# A nanobody against a RapZ C-terminal domain-containing protein, one substitution at a time

The target was the RapZ C-terminal domain-containing protein from a Chloroflexota bacterium.

Target sequence: MLLVVADIDRTAPRCAVSSFGYKHGPNSDADWVVDVRFLDNPFWVPELRPLTGLEEPVREFVMRQAAAGDFIQRLASLLGWTLQRGRDRGHNGLRVAVGCTGGRHRSVVMAEALAQQLRQQGIEVDLRHRDVERPDPR

Starting nanobody, numbered sequentially along the chain: QVQLVESGGGLVQAGGSLRLSCAASGIIFSHAVFAWYRQDPGKQRALVARIISPSLTFYDDSVKGRFTISRDNAKNTVHLQMNSLKPEDTAVYYCNAMDISSEDEYWGQGTQVTVSS

The predicted pose of the binder on its target:
Amino acid sequence: MLLVVADIDRTAPRCAVSSFGYKHGPNSDADWVVDVRFLDNPFWVPELRPLTGLEEPVREFVMRQAAAGDFIQRLASLLGWTLQRGRDRGHNGLRVAVGCTGGRHRSVVMAEALAQQLRQQGIEVDLRHRDVERPDPR
Amino acid sequence: QVQLVESGGGLVQAGGSLRLSCAASGIIFSHAVFAWYRQDPGKQRALVARIISPSLTFYDDSVKGRFTISRDNAKNTVHLQMNSLKPEDTAVYYCNAMDISSEDEYWGQGTQVTVSS
């Protein structure tokens, strides 16, 4: 098959998005690692502590911060641009890991928000939450 | 300096209402989570209600449906609307603020609520 294979695959670009907690070890499989510990930590609110970032009260707490939405918008824009450039060269995937301390709250919320924005750009997203079910007693 | 100043306590007959107010200064209001606690003599302070945002609130079971916590970000105030008051609601009520970014916690001086039968 000579050279009929297009350099640009017609399959939608792909992004593997993961969340993790730094205290549970690094994410060594990612192409991009982003730290979201600049956001207020829901752990310190007693009613939020036993919840995860998959639950609405935690998502609301994190996303009420203007920096959360601003960060996701900028990151999704940069990732979308990067994926398009890679697609032009026959590369159509990236692995992005979003980290916070415990990997249960902030990184989960932010990874979910990132995945949603990338999907709105037509990017296929595989989303994993590495540490969301790990207990984090203090 | 952070200051929390409570007002609105007093004496009320059972079945009545009171509205507690807490004026906050010296804190970044948007970074703060606010609560009302009560203290009975010889006991630790107990949570009555907490507010993170207008749609994210928590209540002790004994006050659900009777008390409403609210915050006014423009006026830097937090309120506790206390309806259908019972003698058991008699306590000193404290405004509490936690600045989540600095992990600092602050308390007001307290305001007495007394509910007579």
């Amino acid at each position: 098959m000579l050279l009929v294979v297009a350099d640009i695959d017609r399959t939608a670009p792909r992004c593997a998005v993961s969340s993790f907690g730094y205290k549970h070890g690094p994410n060594s499989d990612a192409d991009w690692v982003v730290d979201v510990r600049f956001l207020d930590n829901p752990f310190w609110v007693p009613e939020l502590r036993p919840l995860t970032g998959l639950e609405e009260p935690v998502r609301e707490f994190v996303m009420r911060q203007a920096a959360a939405g601003d960060f996701i918008q900028r990151l999704a824009s940069l990732l979308g641009w990067t994926l398009q450039r890679g697609r032009d060269r026959g590369h159509n995937g990236l692995r992005v890991a979003v980290g916070c301390t415990g990997g249960r709250h902030r990184s989960v919320v932010m990874a979910e928000a990132l995945a949603q924005q990338l999907r709105q750009q037509g990017i296929e997203v595989d989303l994993r939450h590495r540490d969301v079910e790990r207990p984090d007693p203090r | 300096q952070v200051q929390l100043v409570e007002s609105g306590g007093g004496l009320v007959q059972a079945g009545g209402s009171l509205r507690l107010s807490c004026a906050a200064s010296g804190i970044i209001f948007s970074h703060a989570v606010f609560a009302w606690y009560r203290q009975d003599p010889g006991k630790q302070r107990a949570l009555v209600a907490r507010i993170i945002s207008p749609s994210l609130t928590f209540y002790d079971d004994s006050v659900k449906g009777r008390f409403t916590i609210s915050r006014d970000n423009a006026k830097n105030t937090v309120h506790l609307q206390m309806n259908s008051l019972k003698p058991e609601d008699t306590a000193v009520y404290y405004c509490n603020a936690m600045d989540i970014s600095s992990e600092d916690e602050y308390w007001g001086q307290g305001t007495q609520v007394t509910v007579s039968s």

The structures here are computer predictions, and every verdict on binding was derived from how the predicted interfaces scored, not from a measurement.

## The third loop and the edge of the second: positions 104, 56 and 98

The first design made the substitution D104K in CDR3, and its affinity annotation was a predicted improvement over the reference, which at this point was the starting nanobody. Neither the old aspartate nor the new lysine had a steady contact with the target. The nearest visible change was at the binder's I100, which gained contact with the target's W44 and gave up V45. Contacts therefore don't explain the gain directly. One possible inference is charge: the substitution replaced a negative side chain with a positive one, and the target surface here includes the acidic residues D40 and E47. D104K was carried forward as the new reference.

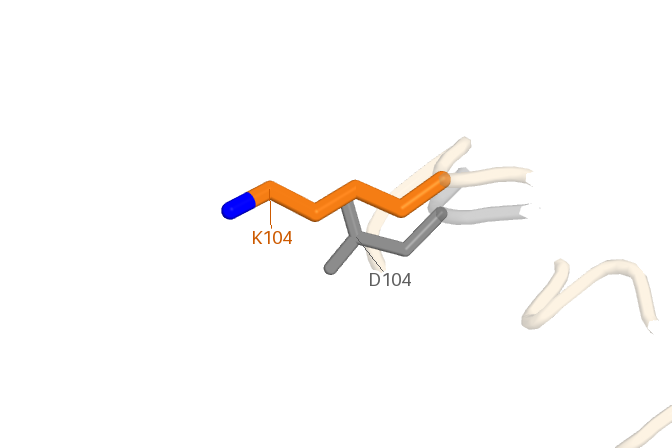
Close-up of D104K, with the old aspartate in gray and the new lysine in orange; no target residue, which would be blue, is close enough to be drawn. Each close-up shows one of several predicted models, with close polar atoms joined by dashes; the text goes by what most predictions agree on, which may be fewer bonds.

Next came L56M, in CDR2. Think of it as a neutral substitution for predicted binding. In the reference, the binder's L56 rested against P57, E60 and F61 of the target. Methionine kept the contacts with P57 and E60 but lost the one with F61, while the backbone of the binder's I52 gained a hydrogen bond to R64. Leucine and methionine are both hydrophobic and similar in size, which probably explains why the exchange mattered so little. The reference kept its leucine.

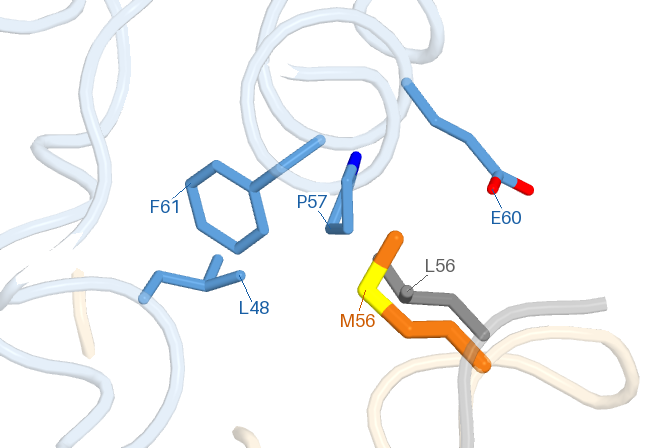
Close-up of L56M with the target's L48, P57, E60 and F61.

M98I changed a CDR3 residue that had no steady contact with the target. The binding call for it was a gain, again as a prediction. The new isoleucine lay against the target's P46. Elsewhere, the binder's framework residue L47 picked up contact with E47, and the backbone of I52 formed a hydrogen bond to R64, while I100 let go of W44. A plausible reading is that a hydrophobic side chain that had been idle now covered part of the target's surface. M98I joined D104K in the reference.

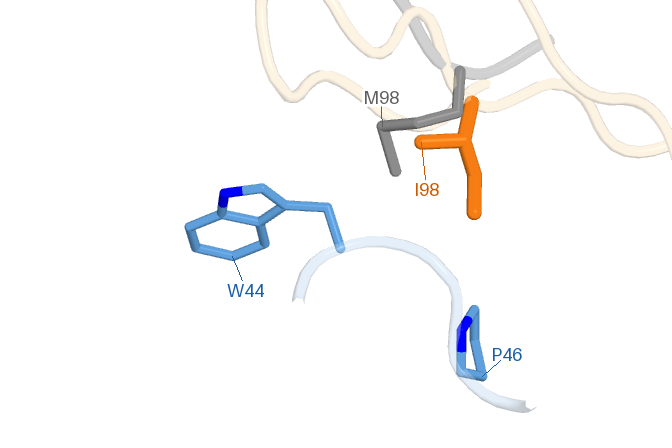
Close-up of M98I with the target's W44 and P46.

## The second loop meets the helices: positions 53, 98 and 50

Introducing S53R into CDR2 gave a large predicted decline in binding. The reference serine made only a slight contact with the target's E60. With arginine in its place, the prediction did not settle on a trustworthy arrangement of the two proteins, so no new contacts can be read from it. The target's own arginine, R64, lies close to this part of the loop, and repulsion between like charges is a reasonable inference for the trouble. The reference stayed as it was.

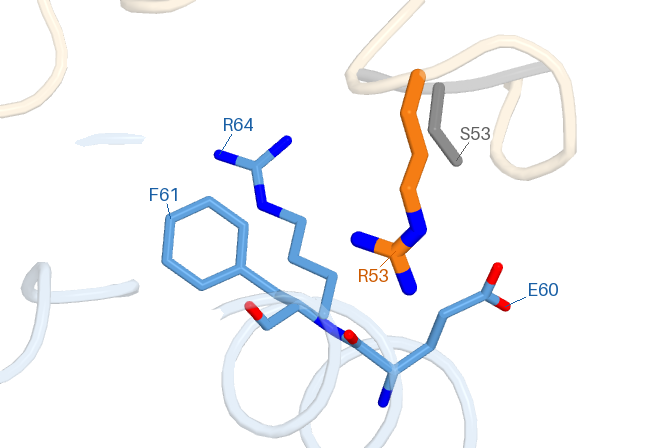
Close-up of S53R, laid onto the earlier design's pose, with the target's E60, F61 and R64.

I98V returned to the CDR3 position that M98I had changed, and its affinity annotation was a steep predicted decline from the reference. The isoleucine had been seated against P46. The valine lost that contact and only grazed W44. The binder's L47 also lost E47, although I52 gained contact with R64. Valine is just one carbon smaller than isoleucine, so it may have been too short to reach P46, but the listed contacts don't fully account for so large a drop. Isoleucine remained in the reference.

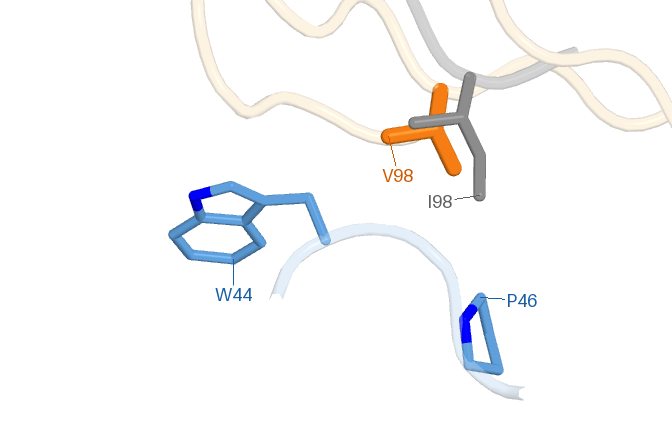
Close-up of I98V with the target's W44 and P46.

Think of R50K, in CDR2, as a downgrade to predicted binding, though not among the most severe. In the reference, R50 lay against P46 and E47 and formed a salt bridge with E47. Lysine preserved the salt bridge but lost the broader contact, and the whole nanobody shifted on the target. S30 and H31 of the binder found new partners in R64 and D40, while L47 lost E47, I52 lost F61 and L56 lost E60. The inference is that positive charge alone was not enough here, and that arginine's larger, flatter end group helped to hold the arrangement. R50 was retained.

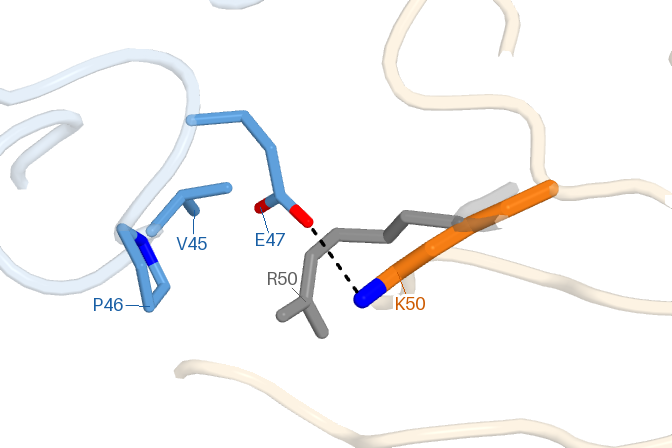
Close-up of R50K with the target's V45, P46 and E47.

## Around W44, F61 and E47: positions 103, 53 and 50

The binding call for E103V, in CDR3, was no change in the prediction. The reference glutamate both lay against the target's W44 and made a hydrogen bond to it. Valine gave up the hydrogen bond but still rested on the tryptophan. A hydrophobic side chain is at home against an aromatic one, which may have made up for the missing polar contact. The glutamate stayed in the reference.

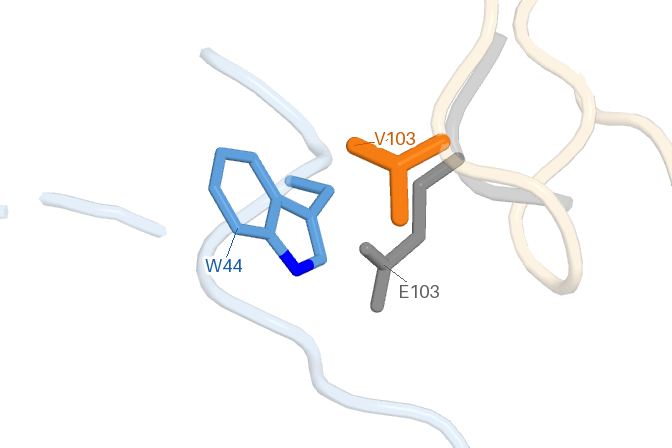
Close-up of E103V with the target's W44.

S53Y put a large aromatic residue where S53R had put a charged one, and what it gave was no shift in expected binding. The tyrosine side chain formed a hydrogen bond to the backbone of the target's F61 and lay across F61 and R64. The binder's S55 gained a hydrogen bond to R64, and I52 gained contact with V45. Against that, I52 lost its backbone hydrogen bond to R64, and I100 lost F61. New contacts at the loop seem to have been offset by losses beside it. The reference kept its serine.

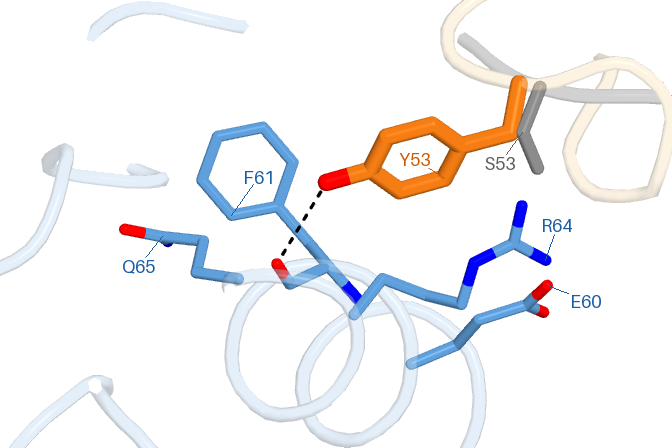
Close-up of S53Y with the target's E60, F61, R64 and Q65.

R50N went back to the CDR2 arginine, and its affinity annotation was a large predicted decline from the reference. R50 had supplied a salt bridge to E47 and contact with both P46 and E47. Once it was asparagine, the prediction offered no dependable placement of the nanobody. Asparagine is shorter and uncharged, so it could not replace the salt bridge, which is the likeliest reason for the loss. R50 remained in place.

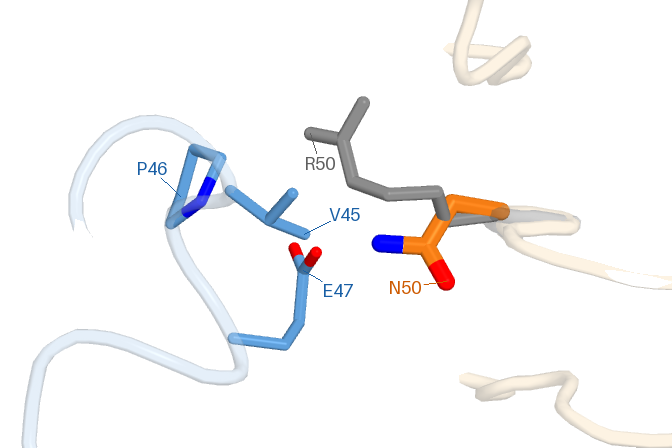
Close-up of R50N, laid onto the earlier design's pose, with the target's V45, P46 and E47.

## The second loop over E47 and L48: positions 58, 53 and 50

Think of F58H, in CDR2, as a predicted downgrade of plain size. The reference phenylalanine sat against E47 and L48 of the target, and histidine kept E47 but lost L48. Around it, H31 gained a hydrogen bond to D40, and V33 and I52 both reached V45, while L47 lost E47 and L56 lost both E60 and F61. Histidine is aromatic but more polar than phenylalanine, so it was probably a poorer partner for the hydrophobic L48. F58 was kept.

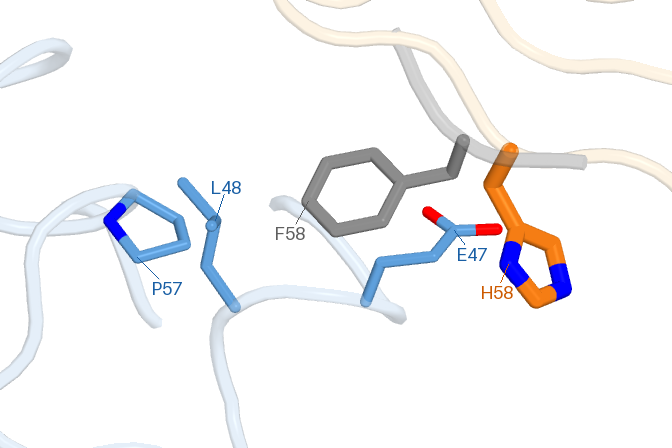
Close-up of F58H with the target's E47, L48 and P57.

The binding call for S53F, another aromatic replacement at this CDR2 serine, was no change in the prediction. Phenylalanine lay against E60, F61 and R64, far more contact than the serine had made. I52 also gained V45, but it lost its backbone hydrogen bond to R64, and L56 lost F61. As with tyrosine, the added surface seems to have been paid for by neighboring residues. Both aromatics were tolerated where arginine was not, which suggests that charge, rather than bulk alone, was the problem with S53R. The reference still carried serine.

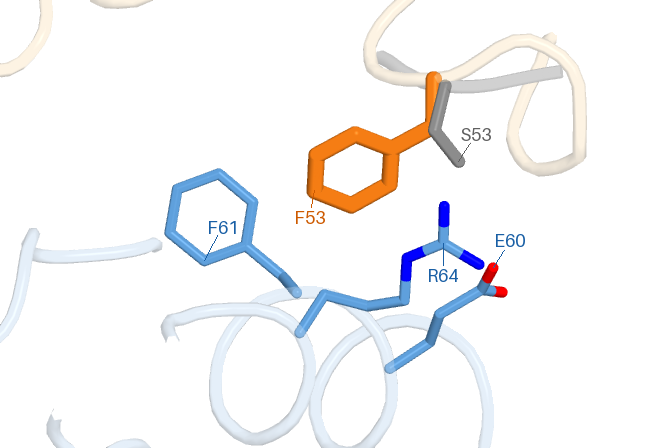
Close-up of S53F with the target's E60, F61 and R64.

Introducing R50H gave a severe decline in predicted binding. The arginine's salt bridge with E47 and its contact with P46 were again at stake, and with histidine the model could not place the nanobody on the target with any assurance. Histidine is smaller than arginine and often uncharged near neutral pH, so it was likely a weak stand-in for a residue that pairs with an acid. R50 stayed.

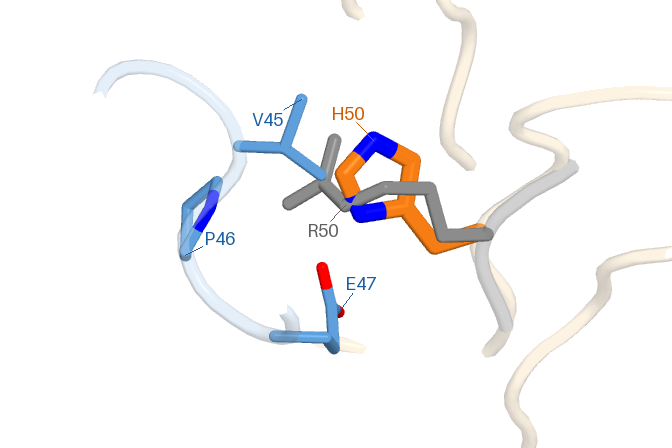
Close-up of R50H with the target's V45, P46 and E47.

## The hydrophobic middle: positions 52 and 58

I52G emptied a position in the middle of CDR2, and its affinity annotation was a large predicted decline from the reference. The isoleucine had lain against L48 and F61 of the target, with its backbone hydrogen-bonded to R64. Glycine left no reliable predicted arrangement to examine. It has no side chain with which to cover L48 and F61, and that loss of hydrophobic contact is the simplest inference. I52 was retained.

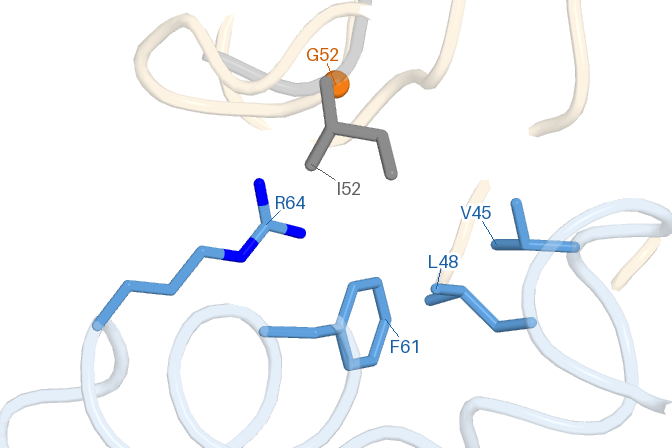
Close-up of I52G, laid onto the earlier design's pose, with the target's V45, L48, F61 and R64.

Think of F58N as a heavy downgrade to predicted binding. Asparagine stayed against E47 and even added a hydrogen bond to it, but it lost L48. The surrounding changes matched those seen with F58H: H31 bonded to D40, V33 and I52 reached V45, L47 lost E47, and L56 lost E60 and F61. Asparagine is small, polar and not aromatic, so the new hydrogen bond probably could not repay the lost hydrophobic contact. The reference kept F58.

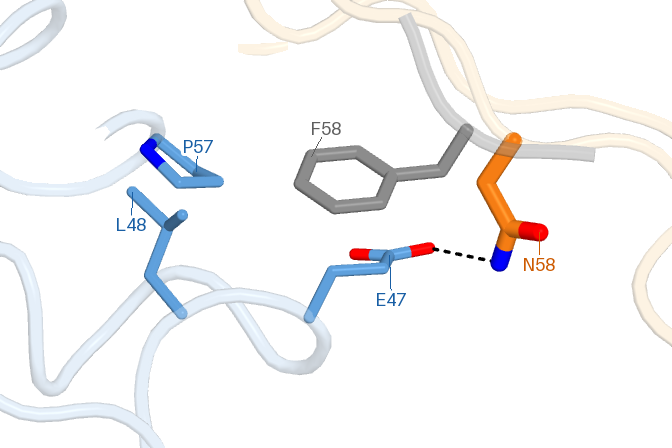
Close-up of F58N with the target's E47, L48 and P57.

The binding call for F58Y was a loss, modelled as plain rather than severe. Tyrosine is the closest relative of phenylalanine, yet it too held E47 and lost L48. V33 and I52 gained V45, and S53 gained a hydrogen bond to E60, while L47 lost E47 and L56 lost F61. The added hydroxyl makes the ring more polar, which may suit the neighborhood of L48 less well. Phenylalanine remained in the reference.

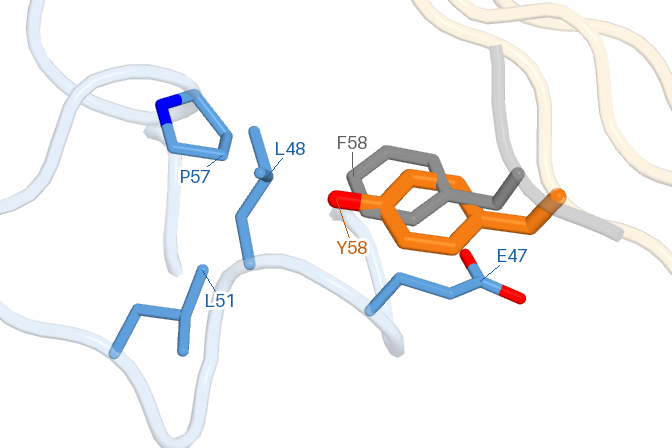
Close-up of F58Y with the target's E47, L48, L51 and P57.

## The first loop and the tip of the third: positions 33 and 100

Introducing V33T into CDR1 brought no shift in predicted binding. The valine had only brushed V45 and R64 of the target, and the threonine touched V45 just as lightly. The binder's R50 also lost its contact with P46, evidently without a cost in the prediction. Threonine is close to valine in size, and with so little contact at stake, its added polarity probably had little to act on. V33 stayed.

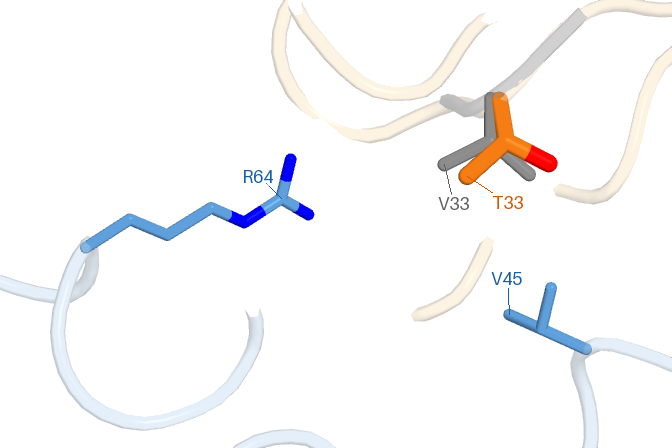
Close-up of V33T with the target's V45 and R64.

R50L, in CDR2, received an affinity annotation far below the reference, again a prediction. Leucine is hydrophobic and of fair size, but it cannot form the salt bridge that R50 made with E47. No arrangement emerged that could be trusted, so the fate of the contacts with P46 and E47 is unknown. Leaving E47 without a positively charged partner is the likely fault, in line with the asparagine and histidine results. The arginine was kept.

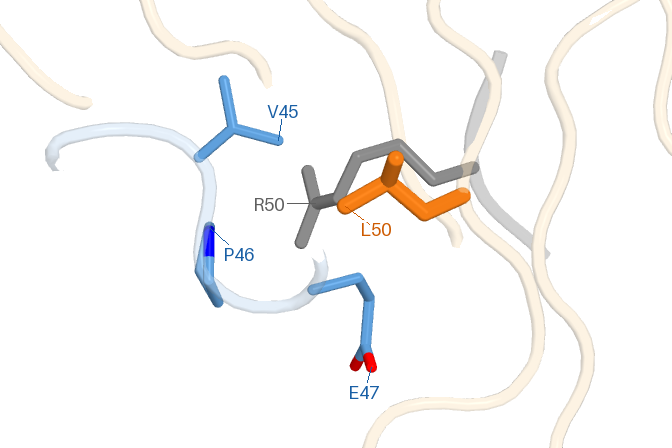
Close-up of R50L with the target's V45, P46 and E47.

Think of I100L, in CDR3, as an upgrade to predicted binding. Isoleucine and leucine both rested on D40 and F61 of the target, so the direct contacts were the same. The differences lay nearby, where H31 gained a hydrogen bond to D40 and I52 gained contact with R64. The two side chains are equal in size and differ only in where they branch, so leucine may simply have let its neighbors settle better. I100L was carried forward.

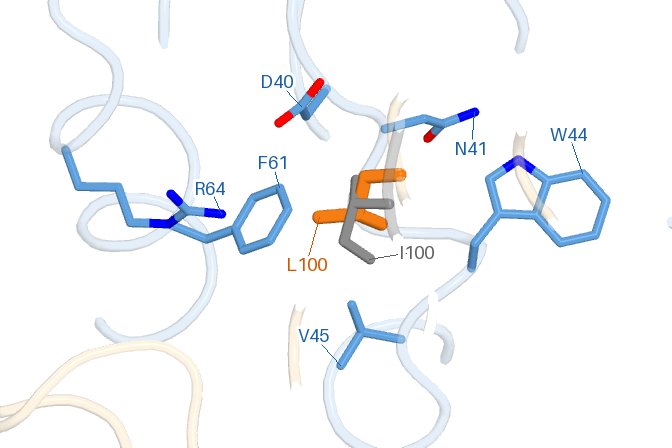
Close-up of I100L with the target's D40, N41, W44, V45, F61 and R64.

## The whole interface

The best design overall was the one that combined D104K, M98I and I100L, and its predicted binding was far better than that of the starting nanobody.

Best design: QVQLVESGGGLVQAGGSLRLSCAASGIIFSHAVFAWYRQDPGKQRALVARIISPSLTFYDDSVKGRFTISRDNAKNTVHLQMNSLKPEDTAVYYCNAIDLSSEKEYWGQGTQVTVSS

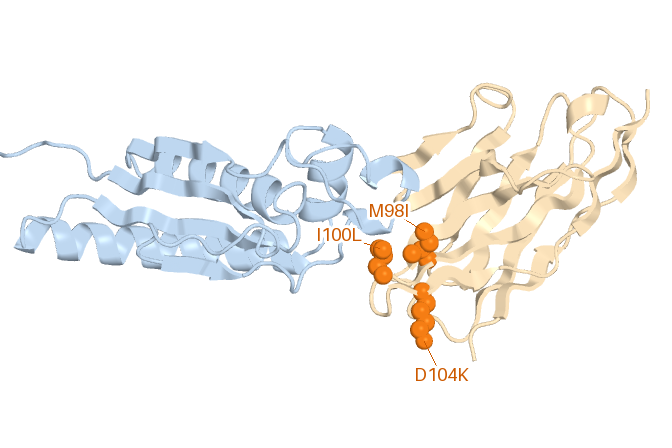
The whole final complex, with the target in pale blue, the nanobody in pale orange and the side chains that differ from the start as orange spheres.

## What this target wants from a binder

The predictions favor a nanobody that meets the target's acidic E47 with arginine at position 50. Lysine kept the salt bridge and still ranked lower, while asparagine, histidine and leucine all fell much further. Beside it, position 58 calls for phenylalanine. Tyrosine, histidine and asparagine each kept E47 but lost L48, and all ranked worse, asparagine most of all.

A hydrophobic side chain at position 52 should cover L48 and F61; only glycine was tried there, and it did badly. In CDR3, isoleucine was favored over both methionine and valine at position 98, and leucine over isoleucine at position 100, where it rests on D40 and F61. Lysine was favored over aspartate at position 104, for reasons the contacts leave open.

Other positions were more forgiving. Position 56 accepted leucine or methionine, position 33 valine or threonine, and position 103 glutamate or valine against W44. Position 53 accepted serine, tyrosine or phenylalanine, but not arginine, so positive charge near R64 is best avoided. The broader caution is that extra contacts at one residue did not guarantee better predicted binding, because neighboring residues often lost contacts of their own.